# Designing a minibinder for Immunity protein 42

The target is Immunity protein 42: MNIAKKYNLTFSVSEMRGFTRRPSIGVSNINGNPLNHEIASFLEPNGLKLINHIKDEIISLDYSFEFKDYNIWGYHDAESIEVRNFPPNPAVVIFNTGGREVVVSIADFLLILEEWKFFVESVPKPHWLDNR

The starting binder is: MDDFYRVRVRIIDENGNESYWFAYVPKDKDGELIIAVSPDKILIAKKDGDKIYIKAADGKSRVEIEN

Computed backbone of the complex, before any changes:
Amino acid sequence: MNIAKKYNLTFSVSEMRGFTRRPSIGVSNINGNPLNHEIASFLEPNGLKLINHIKDEIISLDYSFEFKDYNIWGYHDAESIEVRNFPPNPAVVIFNTGGREVVVSIADFLLILEEWKFFVESVPKPHWLDNR
Amino acid sequence: MDDFYRVRVRIIDENGNESYWFAYVPKDKDGELIIAVSPDKILIAKKDGDKIYIKAADGKSRVEIEN
């Protein structure tokens, strides 16, 4: 699956001698596409527990209602995403760090979460991710 | 358990292509560390007390520490 690539996210393994490997996210400005560092910053520190929680919270919302300002928190307590739903427009996730809004459809974001989950599961478990 | 600084780095290759990565630098280890943020992006990090210096191992790329 290549939805993360659509948003210029690269999943990788970070390593250093004497330490366990850890999943990592890079962001590049290849092909003139926008830098989506806000997505990487929010997503990258989340381990399997938080990935599942974020997915469950998004799925639990009632998209038959219009809403905004529904915030979901990741590992870093200063970083959140907002879910907005204004039918008939598709629902979106908004990343709003660094002074601009980065908007991802709910469908795309759920796929990115699944791609990241699969990648994290494929990497030997690092100590600090066990608690996330 | 090891504690780390989470350092966002901007890497600019010799062609001007930029990418952003997180380098995790151990809090309790001074001296030079070789950190591969990805297989093709190898960094040399040095922690000297509270100061962190990071450069690219390839000698061609520029590395900037972001906030």

All structures and binding outcomes here are computer predictions, not measurements.

## 1. R6E

Binder R6, on the first strand, forms a salt bridge with target E44, hydrogen-bonds to H76 and the S41 backbone, and rests against P45 and H76. Is there any binding benefit from R6E?

None. It is a large predicted liability, and the starting design stays. The candidate cannot be placed reliably on the target, probably because glutamate puts a negative charge beside E44, where arginine supplied a positive one.

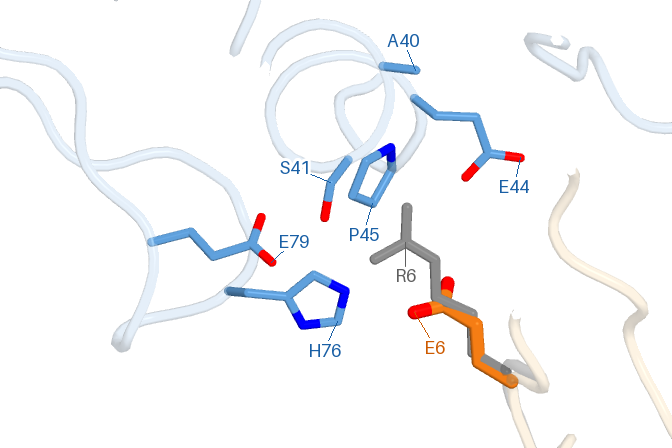
R6E laid onto the earlier design's pose, with the old side chain gray, the new one orange and target residues including S41, E44, H76 and E79 blue. Only one of the repeated predictions is pictured each time, with dashes for its possible hydrogen bonds; a bond that most other predictions lack is treated as absent in the text.

## 2. Y20M/W21T

On the binder's second strand, Y20 pairs its backbone with target V27 and touches L35, while W21 lies across target T10, S12, I25 and G26. Does the Y20M/W21T candidate lose affinity?

Yes, predicted affinity falls sharply, and both edits are dropped. No dependable binding arrangement emerges. Removing these aromatic rings probably costs considerable packing surface, though this candidate cannot tell us how much each edit matters.

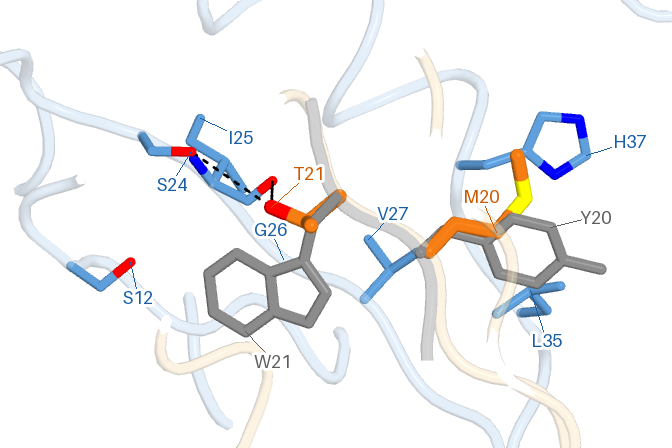
Y20M/W21T, shown with target S12, I25, G26, V27 and L35.

## 3. R8Y

Binder R8, on the first strand, only grazes target H37. Is R8Y a neutral change as far as binding goes?

No, it is predicted to be beneficial, and this candidate becomes the best design so far. Y8 both lies against H37 and hydrogen-bonds to it. Elsewhere, the backbone of binder V37 gains a hydrogen bond to target S12, and binder R6 loses its bond to target H76. Tyrosine likely suits the histidine because it offers a flat ring together with a polar hydroxyl.

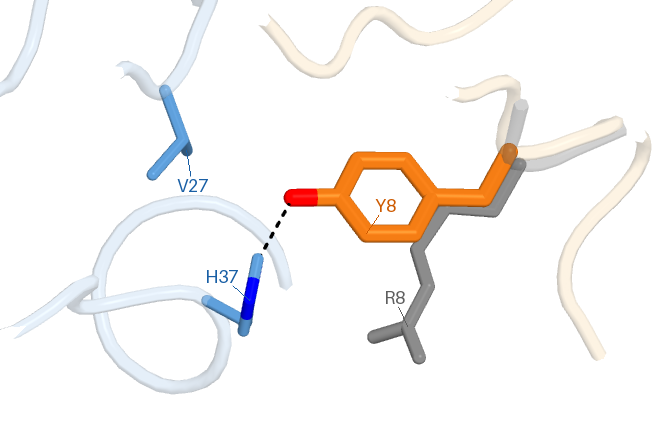
R8Y, shown with target V27 and H37.

## 4. F4A

In the best design so far, F4 on the binder's first strand rests against target T20. Can I order F4A without worrying about losing binding?

Yes, as far as the prediction goes: binding should hold about steady. Alanine makes no lasting contact with the target, which suggests that the ring's packing contributes little. With nothing gained, F4 stays.

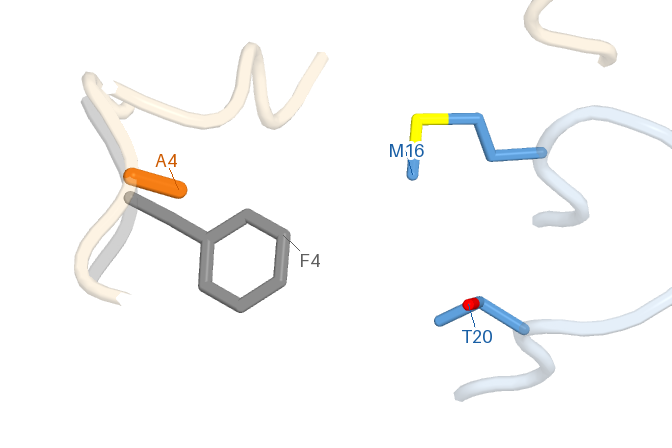
F4A, shown with target M16 and T20.

## 5. F22M

Binder F22, on the second strand, sits against A40, S41 and E44 in a helical part of the target. How does predicted affinity change with F22M?

It falls steeply, so F22 is kept. The model finds no convincing placement for the candidate. Methionine is also hydrophobic, so the likely lesson is that this surface needs the breadth and rigidity of a ring, which a slim, flexible chain lacks.

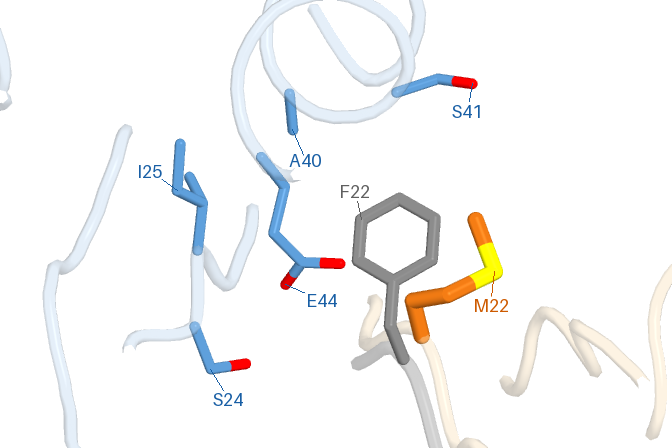
F22M, shown with target I25, A40, S41 and E44.

## 6. W21A

Binder W21, on the second strand, covers target T10, S12, I25 and G26. Does W21A bring any binding benefit?

None. Predicted binding is far worse, and W21 stays. Alanine manages only a faint contact with G26. Because glycine has no side chain, it can leave room for a broad ring to lie against a strand, and alanine is probably too small to fill that space. Losing tryptophan may also account for much of the Y20M/W21T result.

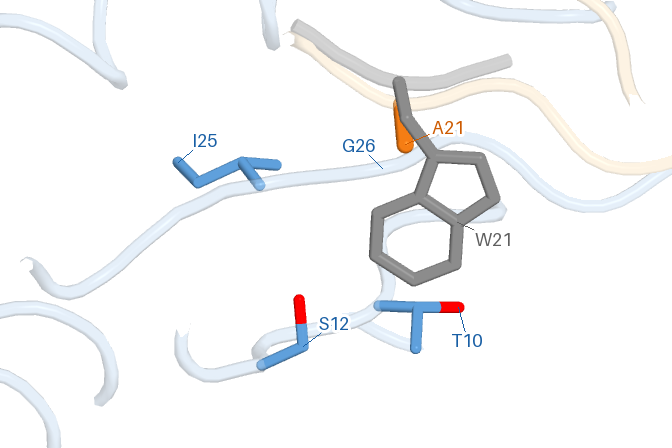
W21A, shown with target T10, S12, I25 and G26.

## 7. F4M

Binder F4 still touches target T20 from the first strand. Does the F4M candidate lose affinity for the target?

No, predicted affinity is roughly preserved, and the best design so far is unchanged. Methionine just brushes target M16. Together with F4A, this suggests a peripheral position where side-chain size and shape matter little.

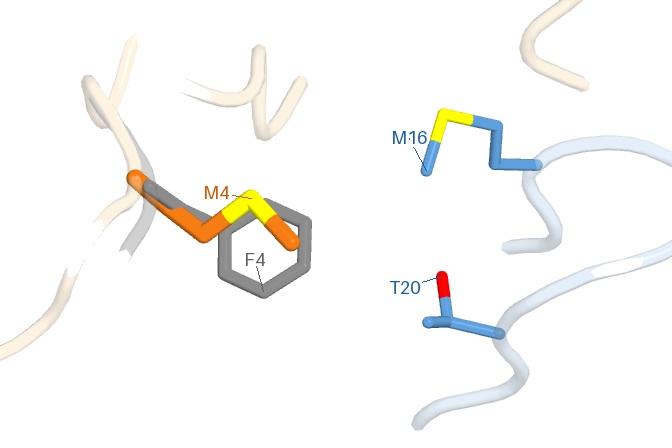
F4M, shown with target M16 and T20.

## 8. A23V/L33F

Binder A23, on the second strand, has no stable contact with the target, while L33, on the third, leans on target M16. Is A23V/L33F neutral for binding?

No, it is a predicted improvement, and both edits are carried forward. F33 reaches target F19 as well as M16, while V23 still makes no lasting contact. Binder R6 regains its hydrogen bond to target H76, but binder W21 and K29 lose their packing against target T10 and F19, respectively.

The larger ring plausibly covers the hydrophobic patch better, and valine, which favors strands, may steady the binder's fold. Neither edit is tested alone, so the credit belongs to the pair.

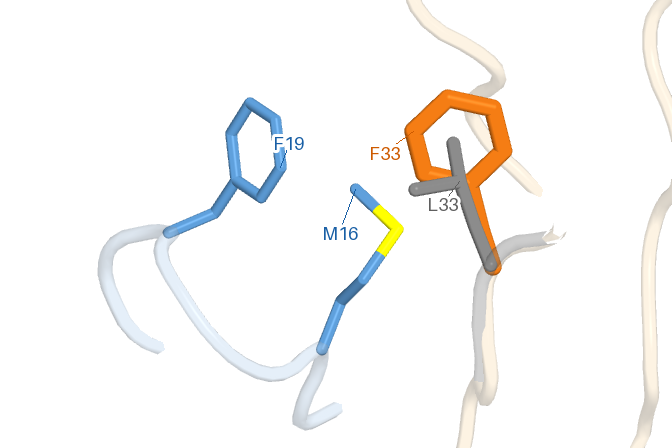
L33F, shown with target M16 and F19.

## 9. I35R

Binder I35, on the third strand, also lies against target M16. Can I order I35R without risking binding?

No, binding is predicted to drop a long way, so I35 remains. Arginine still touches M16 but brings its positive charge near target R22. Binder W21 recovers its contact with target T10, while binder R6 loses its bond to target H76. Charge repulsion is the likely problem, perhaps compounded by placing a charged group on a hydrophobic patch.

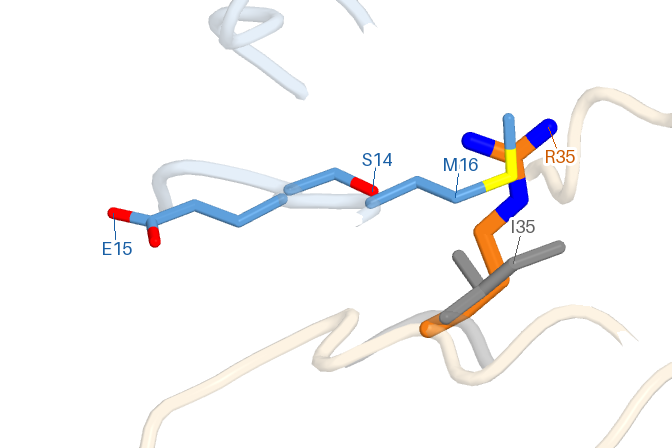
I35R, shown with target S14, E15 and M16.

## 10. R6K

From the first strand, binder R6 now forms salt bridges with target E44 and E79 and hydrogen-bonds to H76 and the S41 backbone. What happens to predicted affinity with R6K?

It falls, and R6 is retained. Lysine keeps the E44 salt bridge but loses the rest. Read alongside R6E, this suggests that positive charge does only part of the job: arginine's flat, branched tip can engage several partners at once, which lysine's amine does not manage here.

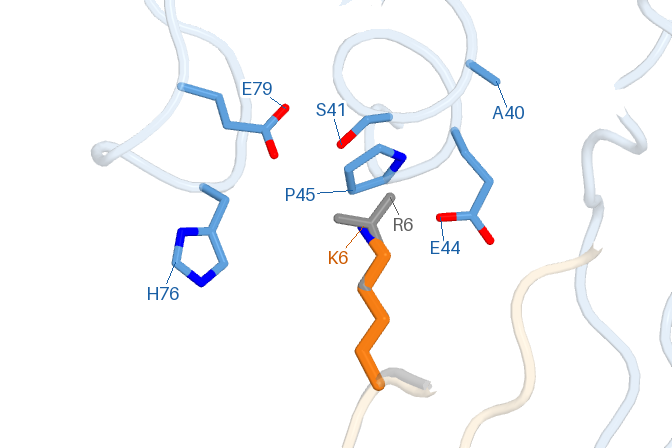
R6K, shown with target S41, E44, H76 and E79.

## 11. Y24R/V37K

Binder Y24, on the second strand, nestles against target R22 and E44 and hydrogen-bonds to E44. Binder V37, on the third, bonds through its backbone to target S12. Is there any binding benefit from Y24R/V37K?

None. The pair is a severe predicted liability and is discarded. The candidate has no trustworthy bound structure to inspect. Arginine might be repelled by target R22, and lysine might support the strand less well than valine, but their effects cannot be separated.

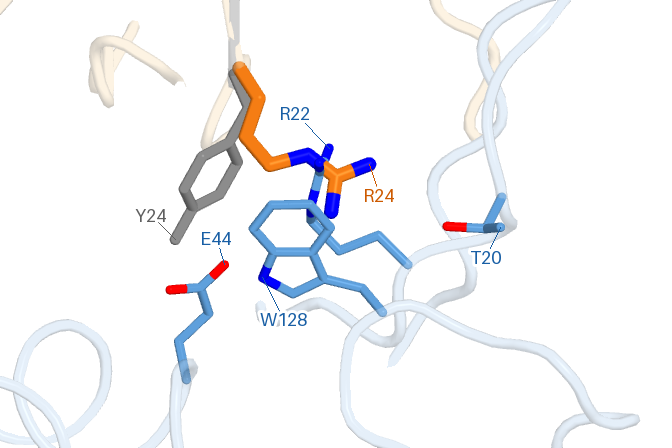
Y24R laid onto the earlier design's pose, with target T20, R22, E44 and W128.

## 12. M1D

Binder M1, in the loop at the start of the chain, makes only glancing contact with target Y75, W128 and R132. Does the M1D candidate lose affinity?

No, it gains predicted affinity and becomes the best design so far. D1 forms a salt bridge with R132. The gain probably comes from exchanging a loosely engaged hydrophobic side chain for a charge that complements its neighbor.

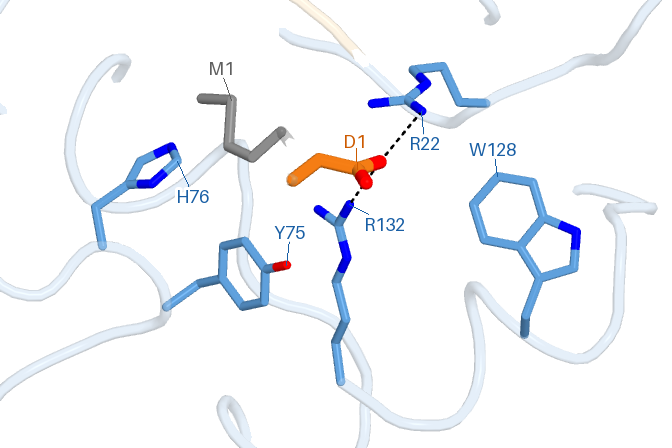
M1D, shown with target Y75, W128 and R132.

## 13. Y24W

Binder Y24 sets its ring against target R22 and E44 from the second strand, with a hydrogen bond to E44. Is Y24W a neutral change for binding?

Yes, it is about neutral in the prediction, so Y24 stays. Tryptophan preserves those interactions and also reaches target P45. Binder R6 gains a hydrogen bond to target S41, while binder D1 loses its salt bridge with target R132. Either hydrogen-bonding aromatic residue seems to fit, and the gains and losses may cancel.

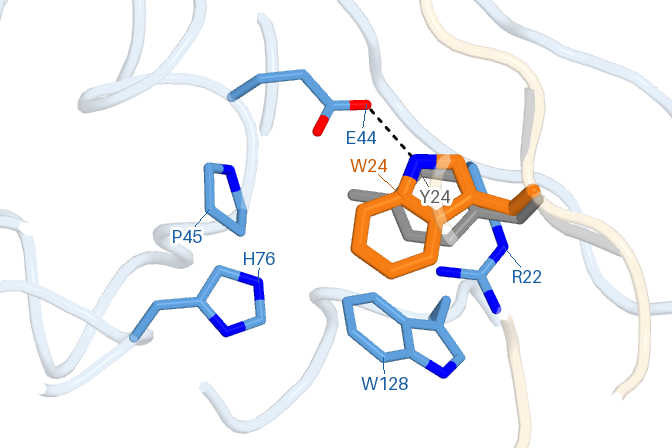
Y24W, shown with target R22, E44 and P45.

## 14. E18N/K29D

Binder E18, on the second strand, skims target S28 and L35, and binder K29, in a loop, scarcely reaches target F19. Can I order E18N/K29D and expect to keep binding?

No, predicted binding drops, and neither edit is kept. N18 lightly touches target S28 and N29, and D29 stays at the fringe of F19. Binder F4 and P26 gain packing against F19, but binder R6 loses contact with target P45, and binder I34 loses both backbone pairing and packing with target R17. These indirect losses may explain the drop, though they cannot be assigned to either edit.

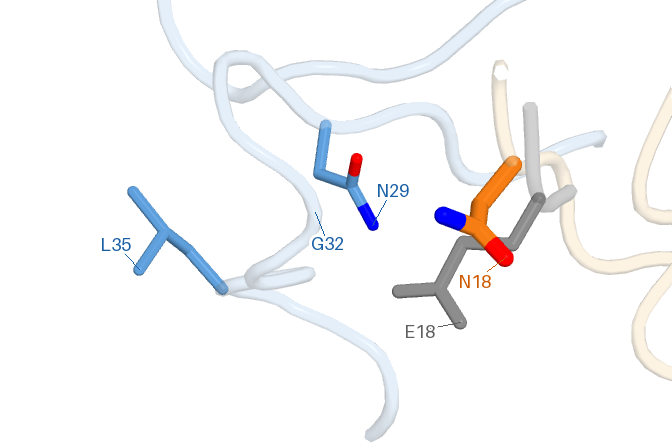
E18N, shown with target N29, G32 and L35.

## 15. Y8R

Binder Y8, on the first strand, rests on target H37 and hydrogen-bonds to it. How does predicted affinity respond to Y8R?

It falls heavily, so Y8 stays. The restored arginine hardly engages H37, and binder Y20 loses its packing against target V27. This reversal supports the idea that tyrosine's fit with H37 matters, and its ring may also help position Y20 on the neighboring strand.

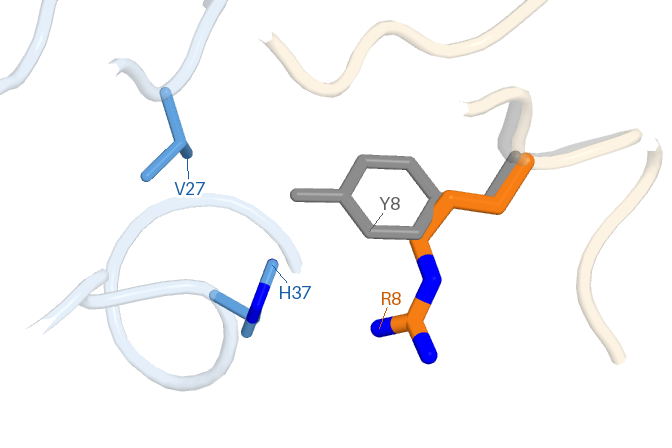
Y8R, shown with target V27 and H37.

## 16. E18L

Binder E18, on the second strand, has only marginal contact with target S28 and L35. Does E18L offer any binding benefit?

None. It is a predicted liability, and E18 is kept. Leucine merely grazes target V27, S28 and N29, so the contacts do not explain the loss. Both candidates that replace E18 fare worse, hinting that its charge may be useful.

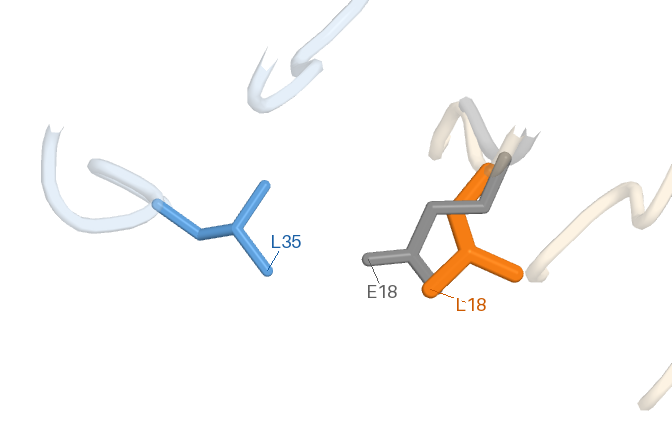
E18L, shown with target L35.

## What does this target want from a binder?

The best design overall carries M1D/R8Y/A23V/L33F. It is predicted to bind far better than the starting design, and its interface is modelled with confidence.

Its sequence is: DDDFYRVYVRIIDENGNESYWFVYVPKDKDGEFIIAVSPDKILIAKKDGDKIYIKAADGKSRVEIEN

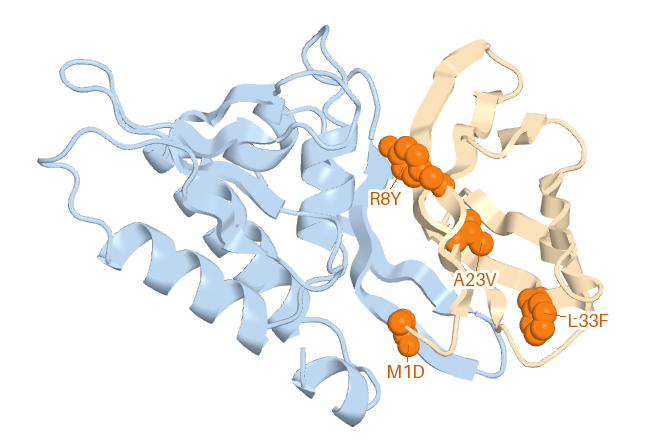
The whole final complex, with the target pale blue, the binder pale orange and side chains that differ from the start as orange spheres.

The predictions favor a binder whose strands make backbone hydrogen bonds to the target: binder Y20 to target V27, and binder I34, A36 and V37 to target R17, E15 and S12, respectively.

Around that framework, they favor aromatic side chains. Binder Y8 meets target H37, W21 covers target S12, I25 and G26, and F22 lies against target A40, S41 and E44. The single replacements tried at these positions all carry large predicted costs. Binder position 24 accepts tyrosine or tryptophan, each bonding to target E44. The target's M16 and F19 patch appears to suit hydrophobic residues such as binder I35 and F33, although F33's benefit is seen only together with V23.

For charge, the predictions favor arginine at binder position 6, facing target E44 and E79, and aspartate at position 1, facing target R132. Binder position 4 tolerates alanine or methionine. The edits to avoid are an acid or even lysine at position 6, arginine at position 35 near target R22, and the Y24R/V37K pair. The predictions also favor leaving binder E18 in place, however slight its contacts look.